# Substitutions in a minibinder against PaaJ

The starting design is a 66-residue minibinder that lays its first and third helices against phenylacetate-CoA oxygenase subunit PaaJ, from the Terrabacteria group.

Starting design: GENREAAALFREVHYFMRRLAQGERPSRREVRRLFRRAHRFMRRHPGNPFVDFLRQALRQLARRLQ

Target: MVRAAAIAAEVRDPEMPMLTLADLGVLRGVEERGRTVVVTITPTYSGCPAMATMRDDLVHRLADAGYAARVEVSLTPAWSSDWITERGRQALRDHGLSAPGPAPRRAGPIPLTLLPTARAVTCPRCGSVRTELTSEYGATACKALYRCAGCLEPFEHVKEI

Modelled complex:
């Protein structure tokens, strides 16, 4: 019997499919109650519209293994990019993205619009720290666009939260 | 669109939860407006895939406001 937690941990983020929910740190719990399973996820900050897709994939995969699954959302504690695992960070780099650095400490309300870190971001292709922000928004609001002065390639950086 | 509206409502509930976690309380007027908008959306679009998530988020917000 494949455990429900193992199945849930393999579901991927449809916005960043190189990352599993476990890699992203959004999978908060899996409770088995006989043949039923309650999976708890926490949304990332951006409100990326992937949650319905992740729920459907969780339910489908667990049903294939004989479970009736329900997906619940927890908003506390708030997701932080610090929760991304080292395996997840490596998967980002392997796919040409820069992984987030330490999440900033905030002394007040968290803004609805995130800004990228001011610190130098390391190029995921060549390792140079000579990189420049070119747009506050990459393909999604969760990412920023940079250019490496070392290898002259553009890349996206996953923003700290 | 419908899904864009649902996502915006969910983000606003999430934002209120973060404000509360930091010790800031939304006004009663802001809260009532958000709940009315969210409930109206759910009545108009009961089959929308975000409805269940939005309902769960509103329950959590209501608990935090008590």

On the binder's first helix, Phe10 rests against target Pro43 and Met51, while Arg18 reaches a target loop at Ala78 and Trp79. On the third helix, Phe53 lies between a target helix and strand, and Gln56 and Gln60 hydrogen-bond to the target's backbone. All structures and effects described here come from computational prediction, not measurement.

Each variant is compared with the reference, the best design so far.

1. What does F10W do to target engagement? Probably little, so the reference stays. Tryptophan keeps phenylalanine's contacts with target Pro43 and Met51 and adds Cys48, Val73 and Leu75, while binder Phe53 loses target Val71. Touching more residues brings no clear benefit here.

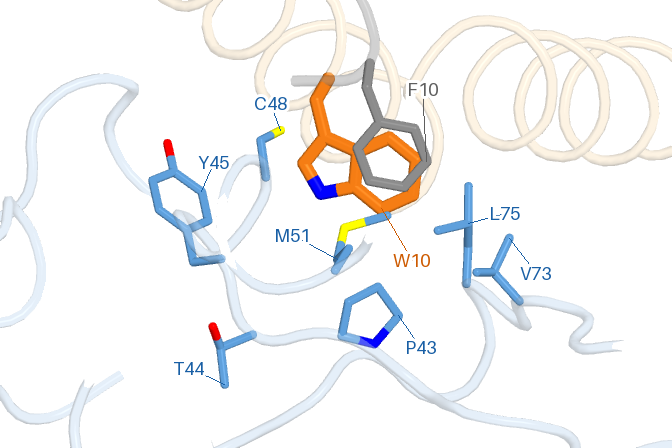
F10W near target Pro43 and Met51, with the old side chain gray, the new one orange and target residues blue. Throughout, dashed lines are the polar contacts of just the one model drawn; the text follows the consensus of the predictions, so the two can differ.

2. Does V13K make the association less stable? Yes, it is predicted to be far less stable. Val13, on the first helix, only grazes target Leu75, and the lysine variant cannot be placed reliably. A charge may be poorly tolerated beside this hydrophobic surface.

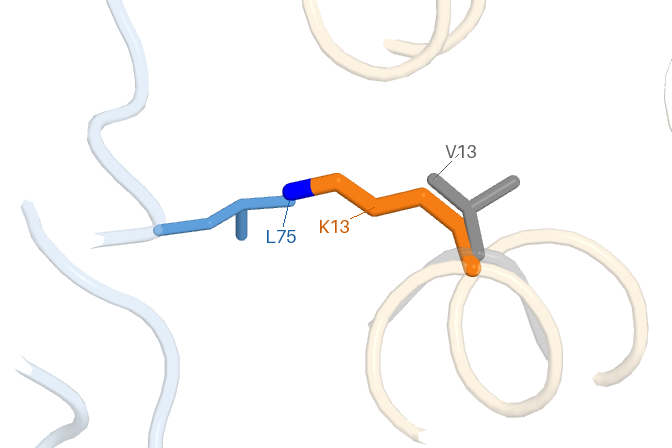
V13K overlaid on the earlier design's pose, beside target Leu75.

3. Do the H14V variant and the reference bind about equally? No, the variant is predicted to bind far better, and it becomes the reference. His14, on the first helix, brushes target Pro43, Thr44, Tyr45 and Leu75; valine brushes only Pro43 and Leu75. The contacts do not explain the gain, though a small nonpolar group may suit these neighbours better than a polar ring.

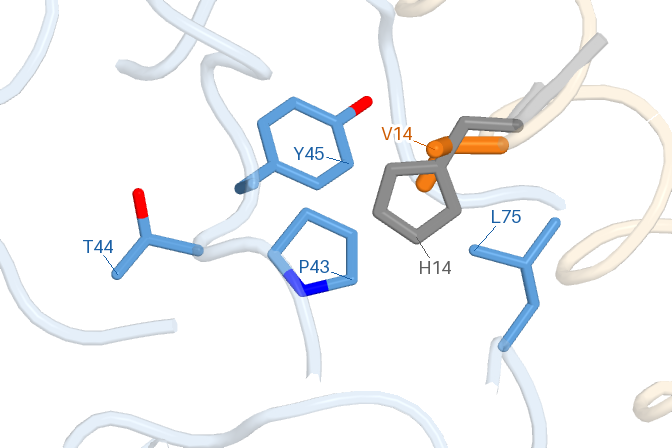
H14V with target Pro43, Thr44, Tyr45 and Leu75.

4. Does D52E raise, lower or preserve binding? It lowers predicted binding. Asp52, on the third helix, lightly touches target Arg55, Arg70 and Val71, whereas glutamate makes no consistent contact. Since the charge is unchanged, the extra length may be responsible.

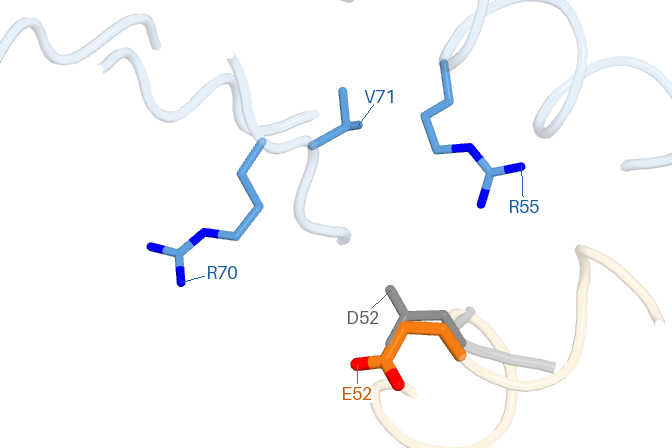
D52E with target Arg55, Arg70 and Val71.

5. Is A7M likely to make the binder stickier? No, predicted binding is about the same, and alanine stays. Ala7, early in the first helix, sits against target Pro49. Methionine also reaches Cys48, to no evident advantage.

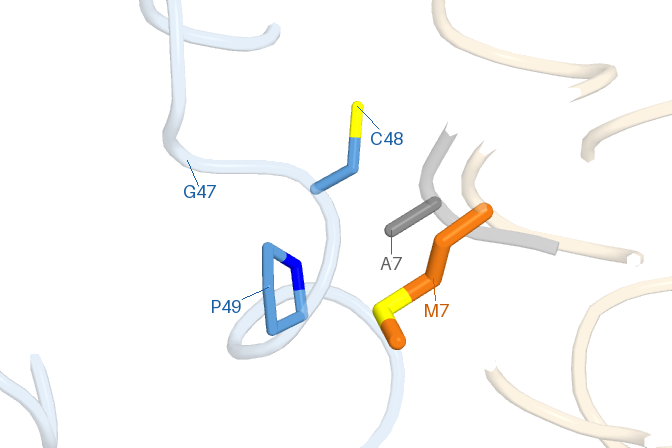
A7M with target Cys48 and Pro49.

6. With R18V introduced, is binding predicted to drop? Yes, it is. Arg18 lies against target Tyr45, Ala78 and Ile110 and hydrogen-bonds to the Trp79 backbone. Valine merely skims Ala78, so the lost reach and bond probably outweigh new contacts elsewhere.

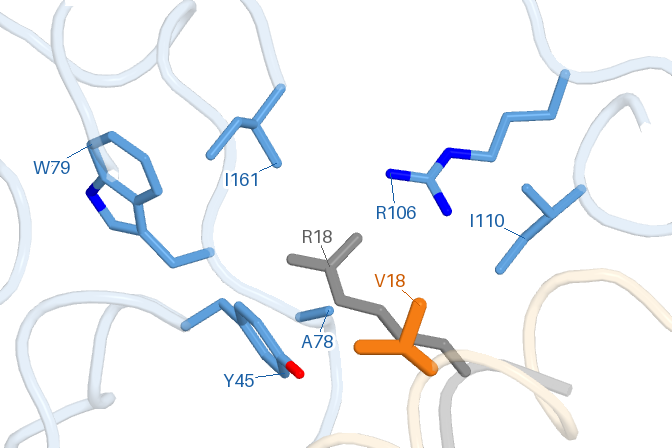
R18V with target Tyr45, Ala78, Trp79 and Ile110.

7. How does Q60L affect engagement? It is expected to weaken it. Gln60 hydrogen-bonds to the backbone of target Val73 and Leu75. Leucine leans on Leu75, but nonpolar contact seems a poor replacement for those bonds.

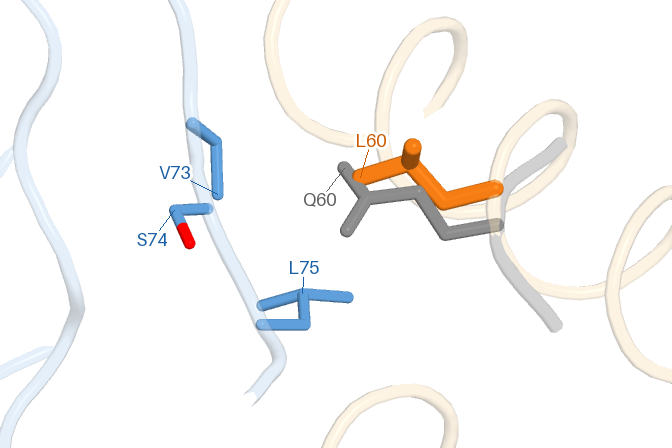
Q60L with target Val73, Ser74 and Leu75.

8. Does F10Y destabilize the association? Yes, the modelled association is far less stable. Tyrosine retains target Pro43 and Met51 and adds Leu75, but binder Ala7 and Tyr15 lose target Pro49 and Leu112, respectively. The added hydroxyl may fit poorly in this nonpolar patch and shift the helix.

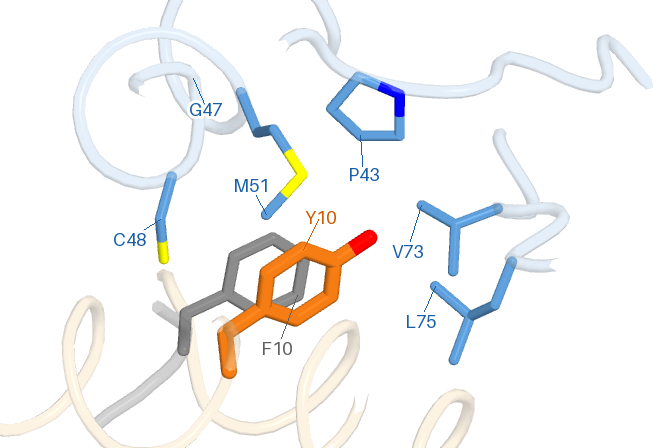
F10Y with target Pro43, Met51 and Leu75.

9. Does the Q56V variant bind about as well as the reference? No, it is predicted to bind far worse. Gln56 rests on target Glu72 and hydrogen-bonds to the Val73 backbone. Valine's side chain cannot make that bond, which may be why no dependable binding arrangement emerges.

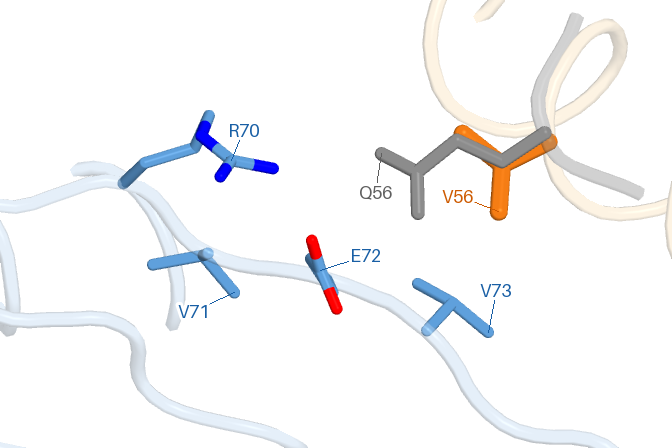
Q56V with target Glu72 and Val73.

10. Does Q56F increase, decrease or maintain binding? It sharply decreases predicted binding, and the binder's placement is uncertain. Phenylalanine is much larger than valine but likewise cannot bond to target Val73, suggesting that glutamine's amide matters more than bulk.

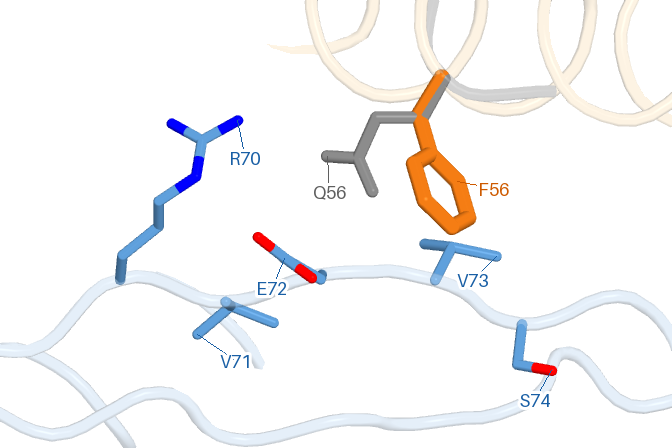
Q56F overlaid on the earlier design's pose, near target Glu72 and Val73.

11. Is D52Y likely to make the binder stickier? No, it is expected to be far less sticky. Where aspartate makes only glancing contact, tyrosine presses on target Arg55 and Val71 and bonds to the Val71 backbone. However, binder Pro49 loses its backbone hydrogen bond to target Arg55, and binder Ala7 loses target Pro49. The ring seems to gain its contacts by unsettling others.

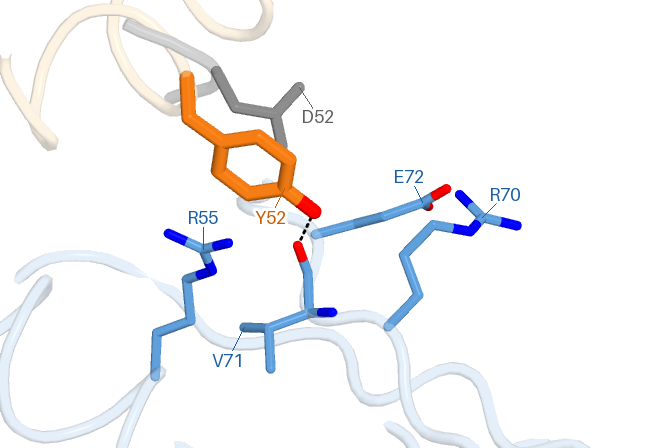
D52Y with target Arg55 and Val71.

12. If R18E is introduced, does predicted binding fall? Yes, it falls. Glutamate touches target Ala78, Pro109 and Ile110 and bonds to the Ile110 backbone, but gives up arginine's Tyr45 contact and Trp79 bond. The new bond apparently does not compensate, and the reversed charge may also count.

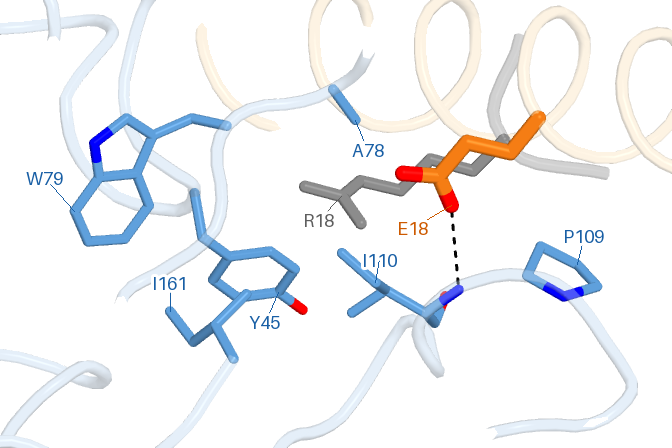
R18E with target Ala78, Trp79, Pro109 and Ile110.

13. What follows for engagement from F53W? It is predicted to be much weaker. Phe53 nestles among target Met51, Arg55 and Val73, while the tryptophan variant has no reliable placement. The larger ring plausibly overfills this site.

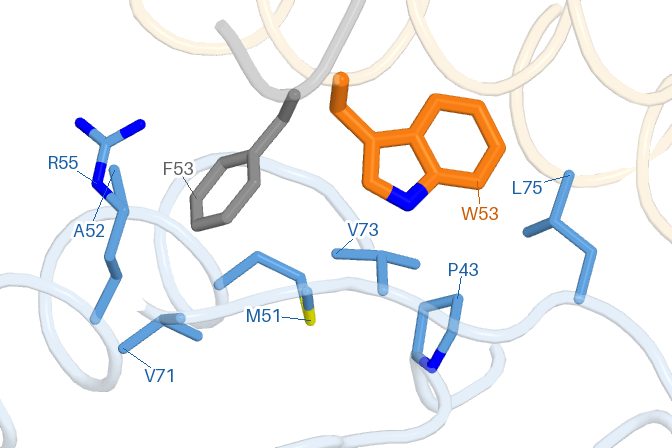
F53W with target Met51, Arg55 and Val73.

14. Does F10M make the association less stable? No, it is computed to be more stable, and F10M joins H14V in the reference. Methionine keeps target Met51 and trades Pro43 for Cys48. Its flexible nonpolar chain may follow this surface better than a rigid ring does.

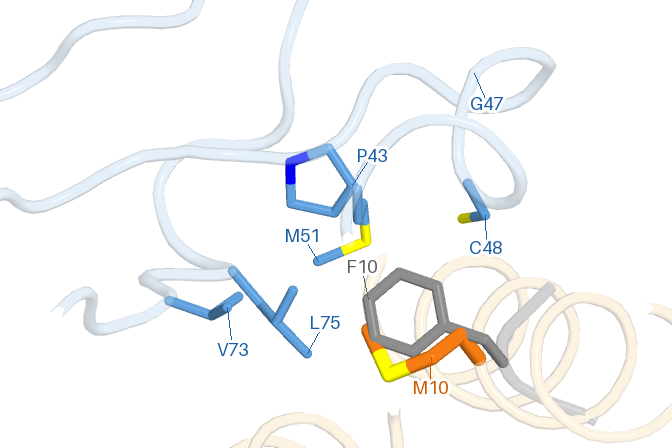
F10M with target Pro43, Cys48 and Met51.

15. Do the R18I variant and the new reference bind about equally? No, predicted binding is worse. Here Arg18 contacts target Ala78 and Ile161 and still bonds to the Trp79 backbone. Isoleucine meets Ala78 and Ile110, while binder Tyr15 loses target Ile110. As with valine and glutamate, the missing Trp79 bond is a likely cause.

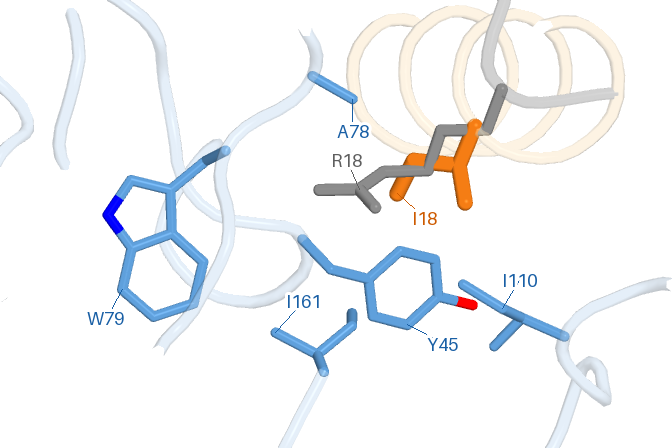
R18I with target Ala78, Trp79, Ile110 and Ile161.

16. Does Q60M raise, lower or preserve binding? It greatly lowers predicted binding. Methionine lies along target Val73, Ser74 and Leu75 without glutamine's bonds to the backbone. This again points to the amide, though the contacts do not explain why the loss is larger than with leucine.

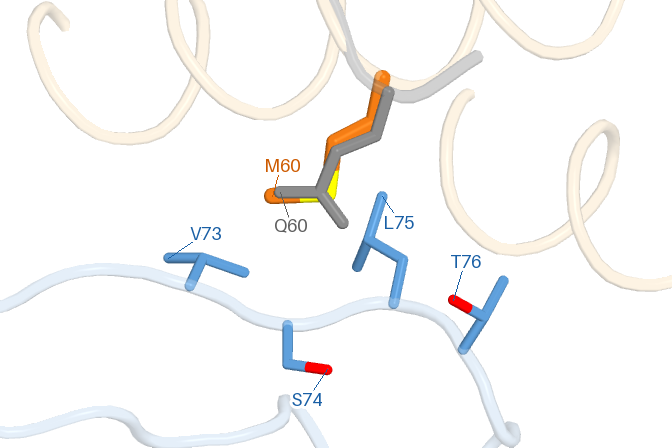
Q60M with target Val73, Ser74 and Leu75.

The best design overall is F10M/H14V, which has a confidently modelled interface and is predicted to bind far better than the start.

Final design: GENREAAALMREVVYFMRRLAQGERPSRREVRRLFRRAHRFMRRHPGNPFVDFLRQALRQLARRLQ

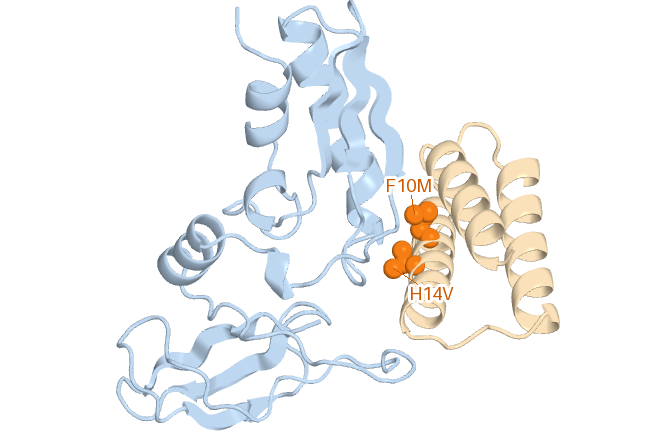
The final complex, with the target pale blue, the binder pale orange and the F10M/H14V side chains as orange spheres.

What does this target want from a binder? On the first helix, the predictions favor modestly sized nonpolar side chains: Met10 against target Cys48 and Met51, and Val14 against target Pro43. On the third, they favor Phe53 over a larger ring between target Met51, Arg55 and Val73. They also favor side chains that hydrogen-bond to the target's backbone: binder Arg18 to Trp79, Gln56 to Val73, and Gln60 to Val73 and Leu75.

They argue against nonpolar replacements for those bonding residues, and against glutamate at binder position 18, lysine at 13, tyrosine at 10, and enlarging Asp52 to glutamate or tyrosine. Extra contacts alone are a poor guide to predicted binding, especially when they cost an existing hydrogen bond.